A nanobody against an Umezawaea tRNA-binding domain-containing protein

A histidine on a target loop, surrounded by aromatic side chains from the binder, was the most distinctive residue of this site. The target was a tRNA-binding domain-containing protein from Umezawaea, and the binder was a nanobody. All structures and outcomes here were computed, and none was confirmed by experiment.

Target sequence: MSTDVVVGLVVEVHIHPGGDFIRLAMVDIGSSMVQIVFGGPDLVCAGDFVPVAPPGTRLPGRKKMRRAKFRGQISHGMLGSAAEFGWQPDGPDEVALLNPSGLHPGSRLDGARWPDLQAEMRPGHLELRERWAARLRTPNKVRG

Starting nanobody: EVQLVESGGGLVQAGGSLRLSCVASGITISDKLLAWYRQPPGNERDWVATIFKSKTIYADSVKGRFTVSRDNAKNTLYLQMNSLEPEDTATYYCWDRPSNIWGQGTLVTVSS

Here is the predicted structure of the unmutated complex.
């Protein structure tokens, strides 16, 4: 049982079978590879280092993290924003990206280090942002 | 007992190539989560590449130049390094992620 936010390395990202706006990340959290369900608009790609709140983690203003099921898929924790982890309360509500230098999957993350740990977007994130922007401009194509 | 032994390091000129090997014993490496890391002199260990089943992913600094593969029959993980640059100089380690076991490392020196 983990009570800490840890470093994760995103190995794969897949479309959730139950919908276009839900995706699955296969995330290396050191001791294991876990599946985490996350929102489609978040800019998360394979190769990203991300903070992970595994089951058992306590977040500010929240109950202890538990395994959850979303449309038939189990999520073993959460990908979160710096705001959700209490590291930057006024920060943007988007999954935090970590600079990989010196980080190892499974390492505990200290929120005091957050400003120095933040990564810049990579070309893959910019492509993903453009794809989401285009999708939102195309009326109701997914809903038929 | 799990052991990982790296080899294949050495001195190479910039632009050259090397293939590193990581021979595992005490575990079967097929379908396992394995990684390569490197530690430049005087610096922390940095992630290089990860392999999980058939999926491989790479740090941006090595993408397109390095290739991870495994040979299940030899229980060996490989790192093919091409177009080497002086910045690739480091001790290279393989890492068995579930057991948190590291190898002893193999030194790669890239001269200009």
């Amino acid at each position: 049982m983990s009570t800490d936010v840890v470093v994760g390395l995103v190995v794969e990202v897949h479309i959730h079978p139950g919908g276009d706006f839900i995706r699955l990340a296969m995330v290396d959290i050191g001791s294991s590879m876990v599946q985490i369900v996350f929102g489609g608009p978040d800019l998360v790609c394979a190769g990203d280092f991300v903070p992970v709140a595994p089951p058992g983690t306590r977040l500010p203003g929240r109950k202890k993290m538990r395994r959850a099921k979303f449309r038939g898929q189990i999520s073993h924790g959460m990908l979160g924003s710096a705001a959700e982890f209490g590291w930057q309360p006024d920060g943007p509500d988007e999954v935090a990206l970590l600079n990989p230098s010196g980080l190892h999957p499974g390492s505990r993350l200290d929120g005091a280090r957050w400003p120095d740990l933040q990564a810049e977007m990579r070309p893959g994130h910019l492509e993903l942002r453009e794809r989401w922007a285009a999708r939102l401009r195309t009326p109701n194509k997914v809903r038929g | 007992e799990v052991q990982l032994v790296e080899s294949g390091g050495g001195l190479v000129q910039a632009g050259g190539s090397l293939r590193l090997s990581c021979v595992a014993s005490g575990i079967t490496i097929s379908d396992k989560l394995l990684a390569w890391y490197r530690q430049p002199p005087g610096n922390e260990r940095d992630w290089v590449a990860t392999i999980f089943k058939s999926k491989t992913i790479y740090a941006d600094s090595v993408k397109g130049r390095f290739t991870v593969s495994r040979d299940n029959a030899k229980n060996t993980l490989y790192l093919q390094m091409n177009s080497l640059e002086p910045e690739d100089t480091a001790t290279y380690y393989c890492w068995d992620r579930p057991s948190n076991i590291w190898g002893q490392g193999t030194l790669v020196t890239v001269s200009s």

Numbering runs sequentially along each chain, without an antibody scheme. Initially, binder framework residues Y37, R45 and W102 joined W95 of CDR3 around that histidine, target H104. Binder W47 lay against target L9 and F49, while binder D60 and R97 formed salt bridges with target R122 and D28, respectively. Each variant was made from the incumbent, the best design so far.

The edit L33->H changed a CDR1 leucine that rested on target D28 and M33. Predicted binding moved sharply downward. The model could not place this variant reliably, so no contacts explained the loss.

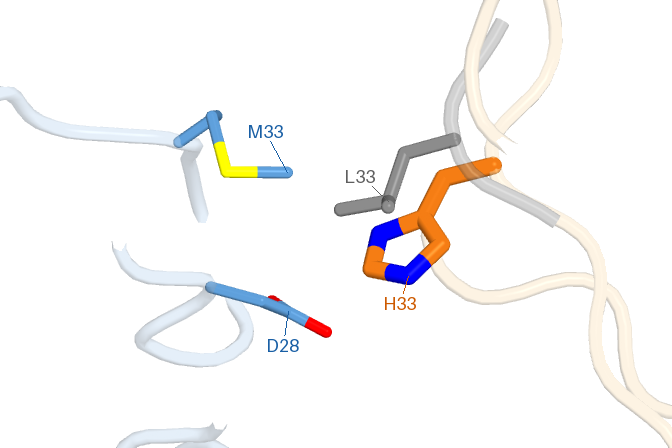
The L33->H edit is shown near target D28 and M33, with the old side chain gray, the new one orange and target residues blue. Dashes in these pictures mark polar contacts in a single prediction; a bond that most other predictions lack is treated as absent in the text.

In CDR2, F52->W replaced a phenylalanine that touched target M33. With tryptophan in place, the binder outperformed the incumbent in the prediction, and the edit was kept. W52 retained target M33 and added V11 and M26, while binder W47 gained target G47. The larger ring probably covered more of this nonpolar strand surface.

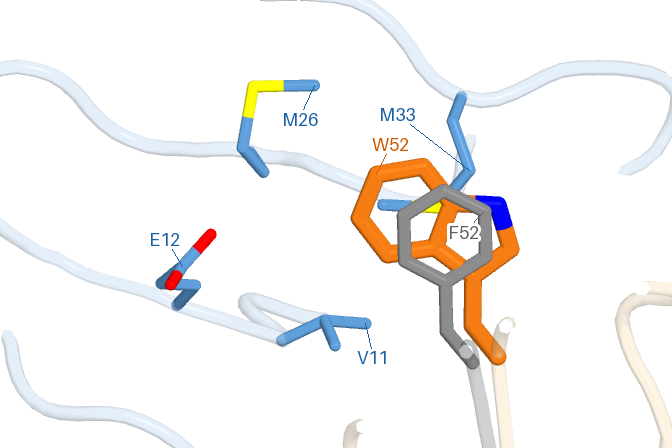
The F52->W edit is shown with target V11, E12, M26 and M33.

Also in CDR2, I57->V shortened a side chain lying on target L9 and V11. Affinity was expected to rise, and this variant became the incumbent. V57 touched target V11, A46 and G47, binder T50 picked up target L9, and binder W47 released target G47. Removing one carbon may have let CDR2 settle more snugly.

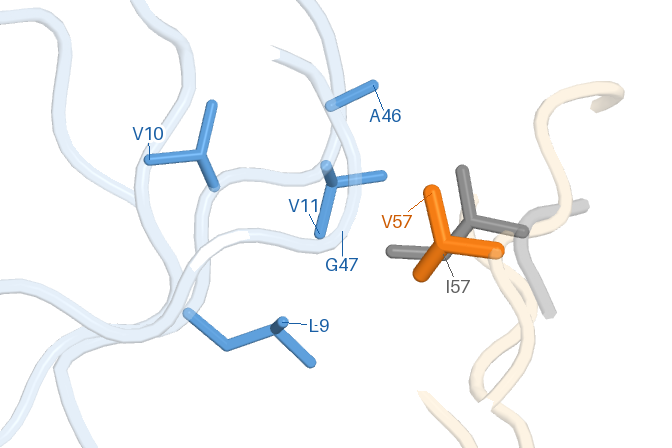
The I57->V edit is shown with target L9, V11, A46 and G47.

L33->R put a positive charge where leucine met target D28 and M33. Checked in silico, it looked like a large downgrade. Arginine kept both contacts, formed a salt bridge with target D28 and hydrogen-bonded to the target backbone at G30 and S32, but binder V57 lost target G47. Accommodating and desolvating the long side chain perhaps cost more than those bonds returned.

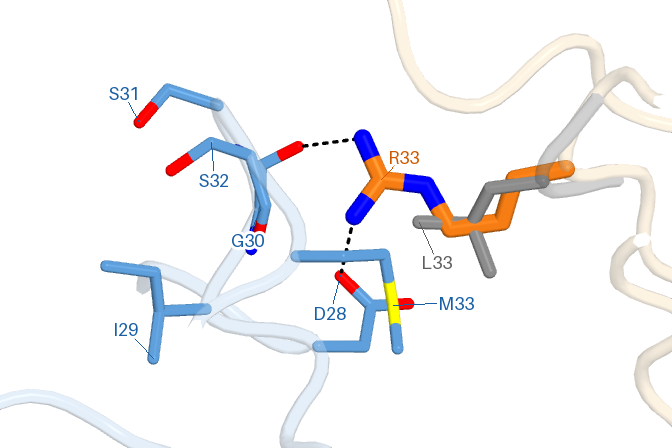
The L33->R edit is shown with target D28, G30, S32 and M33.

L33->Y tried a phenol ring in place of the same leucine, beside target D28 and M33. Binding dropped steeply, per the model. Tyrosine hydrogen-bonded to target D28 and reached V11. Despite some gains elsewhere, binder T50 lost target L9, and binder V57 lost target V11 and G47, suggesting that the ring displaced CDR2.

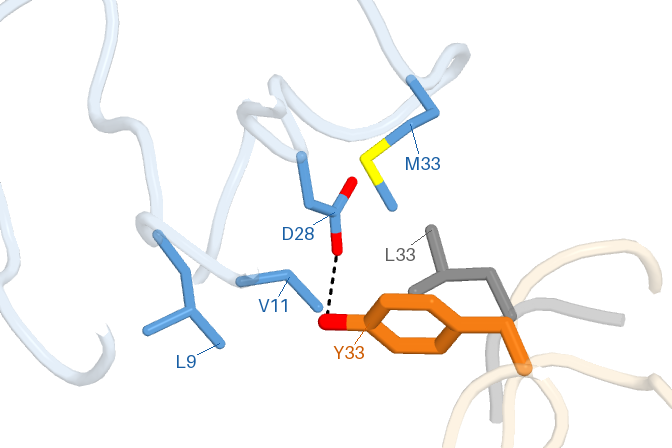
The L33->Y edit is shown with target L9, V11, D28 and M33.

W52->L exchanged the CDR2 ring spanning target V11, M26 and M33 for a branched side chain. The predicted direction for binding was strongly downward. No dependable bound arrangement emerged, though leucine was plausibly too small to span the patch.

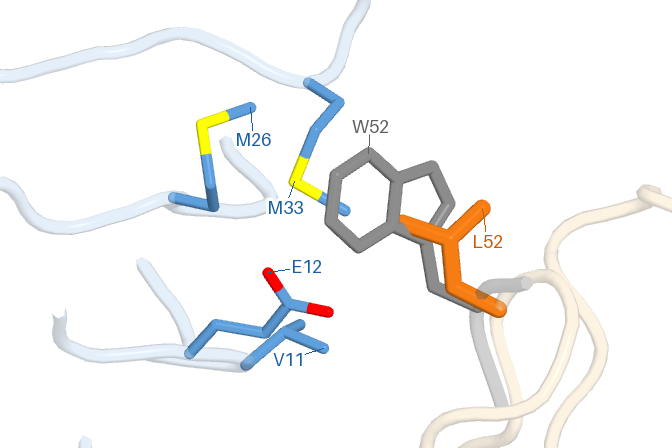
The W52->L edit is shown with target V11, E12, M26 and M33.

L33->F substituted a nonpolar ring for the leucine against target D28 and M33. With it in place, the modelled binder fell far short of the incumbent. Its placement was uncertain, but alongside histidine and tyrosine, the result suggested that rings fitted poorly here whatever their polarity.

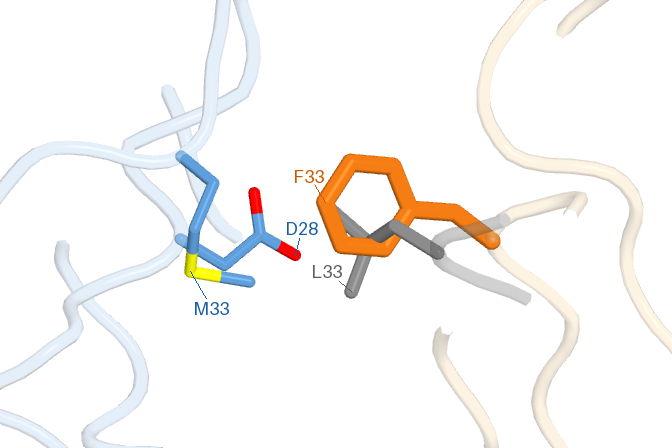
The L33->F edit is shown with target D28 and M33.

T50->S removed a methyl group from the CDR2 threonine touching target L9. A binder carrying it was predicted to lose affinity. Serine only grazed L9. Binder W47 gained target G47 as binder V57 lost it, and binder W95 left target H104. The methyl probably supplied a useful bit of packing.

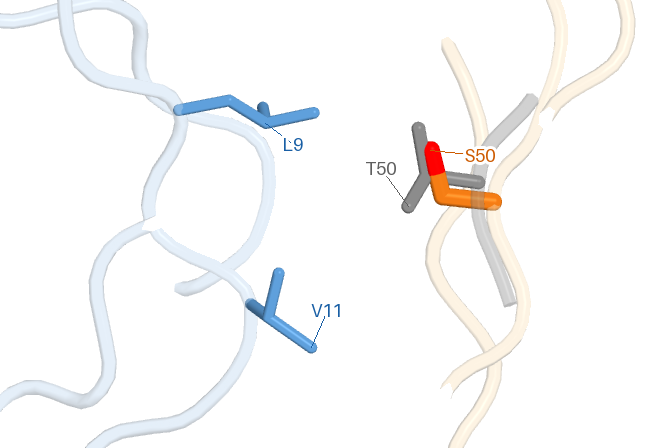
The T50->S edit is shown with target L9 and V11.

R97->W replaced a CDR3 arginine that, in this incumbent, lay against target P105 and hydrogen-bonded to its backbone. In silico, this looked like a severe downgrade. The model found no trustworthy pose, leaving a poor fit of the rigid, bulky ring as only a guess.

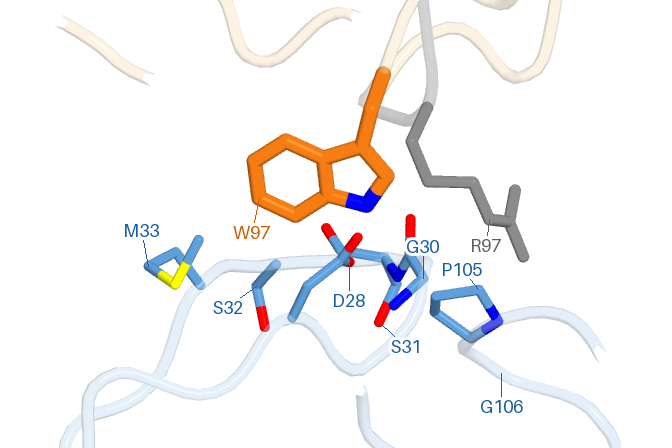
The R97->W edit is shown with target D28, G30, S31, S32 and P105.

T50->I tried a larger, wholly nonpolar residue where threonine met target L9. Modelled binding dropped heavily. There was no reliable complex to inspect, but together with serine, the result hinted at a space suited to threonine's size.

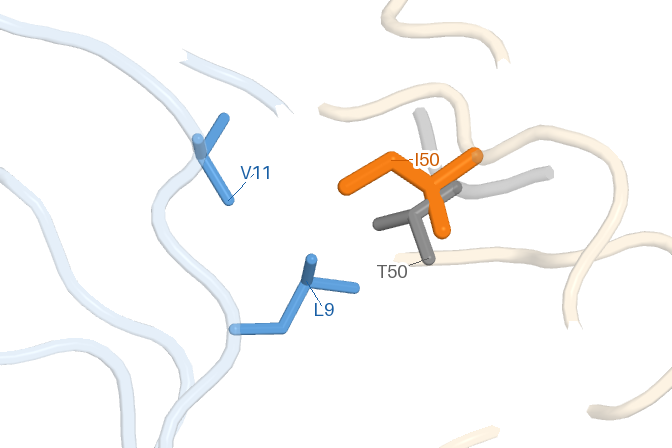
The T50->I edit is shown with target L9 and V11.

L33->Q gave a neutral amide to the CDR1 position touching target D28 and M33. Computed binding went downward. Glutamine kept both contacts and hydrogen-bonded to target D28 and the G30 backbone, while binder V57 lost target G47 and binder W102 lost target H104. Being flexible and nearer leucine's size may explain why it cost less than arginine or the rings.

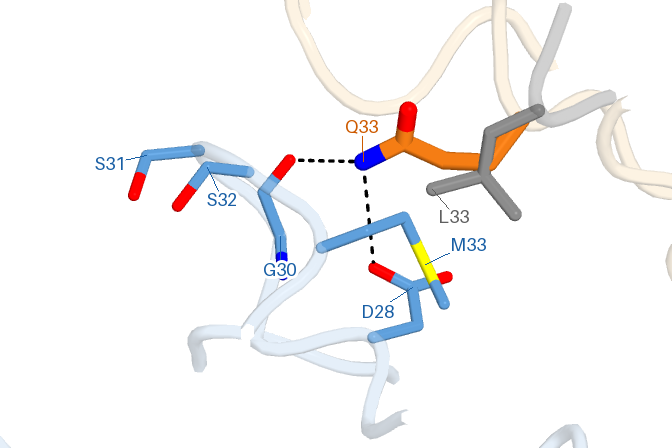
The L33->Q edit is shown with target D28, G30 and M33.

V57->T swapped a methyl for a hydroxyl in the CDR2 valine contacting target V11, A46 and G47. With this edit, the binder greatly underperformed the incumbent in the model. Threonine hydrogen-bonded to the target V11 backbone but stayed packed only against A46. One polar bond apparently could not replace the nonpolar fit.

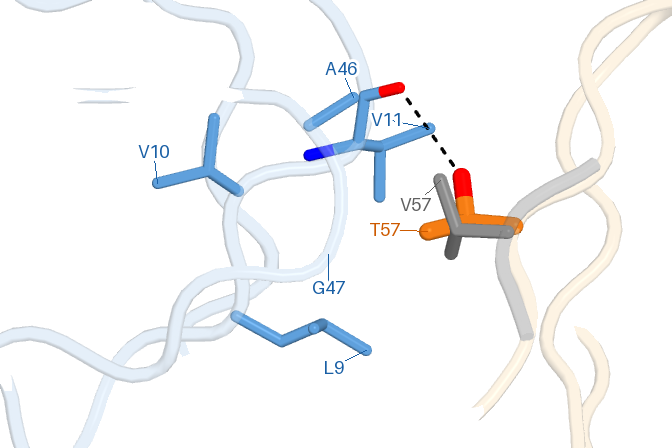
The V57->T edit is shown with target V11, A46 and G47.

R97->H replaced the arginine at target P105 with a small polar ring. Affinity was expected to hold about steady, and the incumbent stayed. Histidine touched target P105 and hydrogen-bonded to D28, while binder W102 lost target H104. The gains and losses may have cancelled.

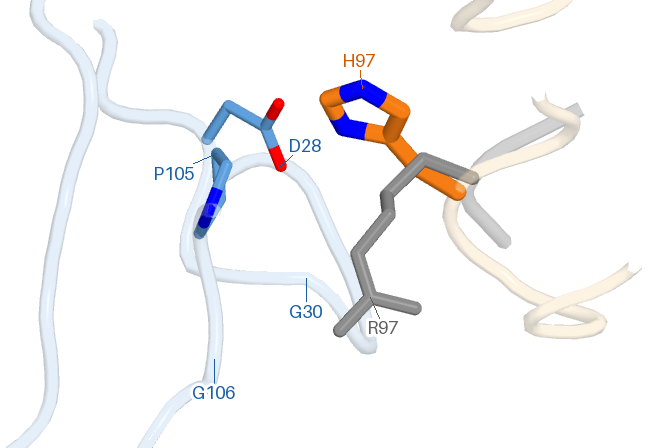
The R97->H edit is shown with target D28, G30 and P105.

W52->Y put a smaller aromatic where tryptophan covered target V11, M26 and M33. Checked computationally, it looked like a downgrade. Tyrosine reached only M33, as phenylalanine had, and binder V57 lost target G47. Tryptophan's breadth seemed to matter beyond aromatic character alone.

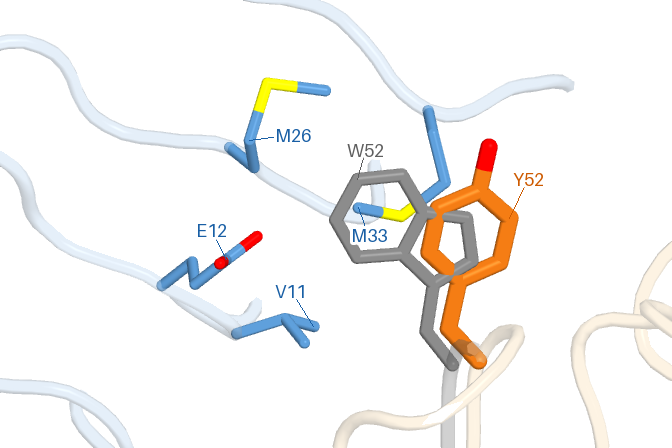
The W52->Y edit is shown with target V11, E12, M26 and M33.

R97->L tried a hydrocarbon side chain in place of the arginine bonded to the target P105 backbone. Binding fell, according to the model. Leucine touched target G30 and P105 without that hydrogen bond, and binder W102 lost target H104. Since the histidine variant tolerated the same H104 loss, the missing polar bond was the likelier cause.

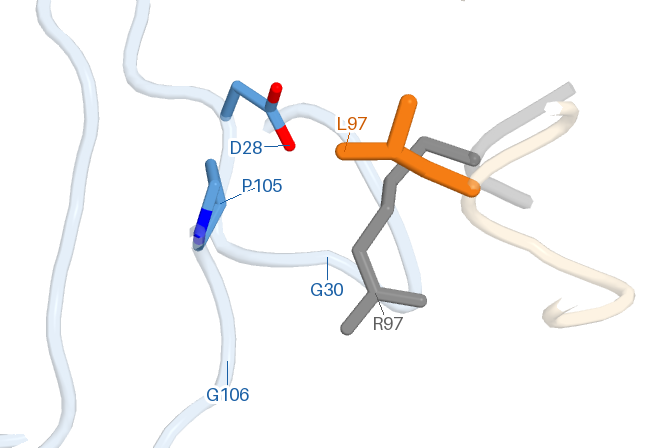
The R97->L edit is shown with target D28, G30 and P105.

P98->G removed a CDR3 proline that only brushed target G30 and S31. Predicted binding moved upward, and the edit was kept. Glycine made no lasting target contact, but neighboring binder R97 now lay against target D28 and hydrogen-bonded to the backbone of target G30 and S31. A freer loop probably let the arginine find a better position.

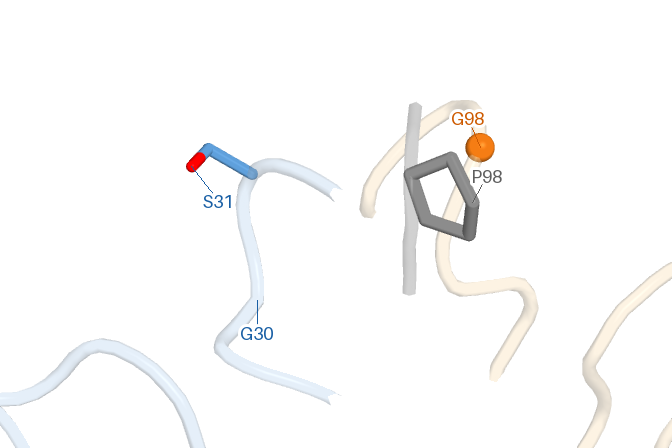
The P98->G edit is shown with target G30 and S31.

The best design overall carried F52->W, I57->V and P98->G. It was predicted to bind far better than the start, with a confidently modelled interface.

Final nanobody: EVQLVESGGGLVQAGGSLRLSCVASGITISDKLLAWYRQPPGNERDWVATIWKSKTVYADSVKGRFTVSRDNAKNTLYLQMNSLEPEDTATYYCWDRGSNIWGQGTLVTVSS

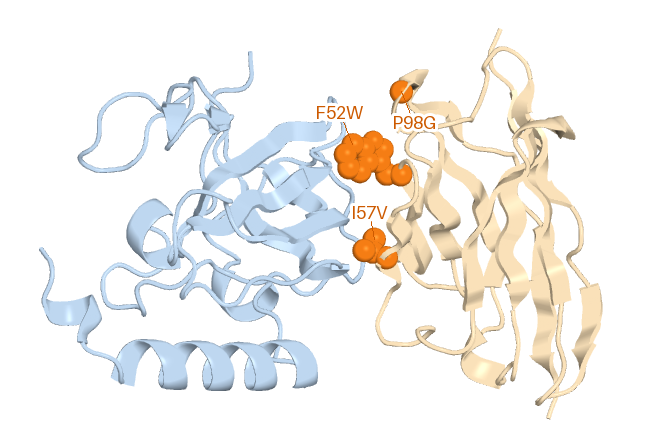
The final complex is shown with the target pale blue, the binder pale orange and the side chains that differ from the start as orange spheres.

Against this target, the predictions favored closely sized packing on the strands: binder tryptophan at 52 across target V11, M26 and M33, valine at 57 against target V11, A46 and G47, threonine at 50 on target L9, and leucine at 33 beside target D28 and M33. In CDR3 they favored a hydrogen-bonding side chain at 97, best seen as arginine followed by glycine at 98. Binder Y37, W95 and W102 around target H104, binder W47 on target L9 and F49, and salt bridges from binder K55 and D60 to target E12 and R122 also carried the modelled interface, although no edit tested them. The predictions disfavored rings or long polar residues at binder position 33, smaller residues at 52, serine or isoleucine at 50, a hydroxyl at 57, and leucine or tryptophan at 97. At 33 and 57, new hydrogen bonds never made up for disturbed packing.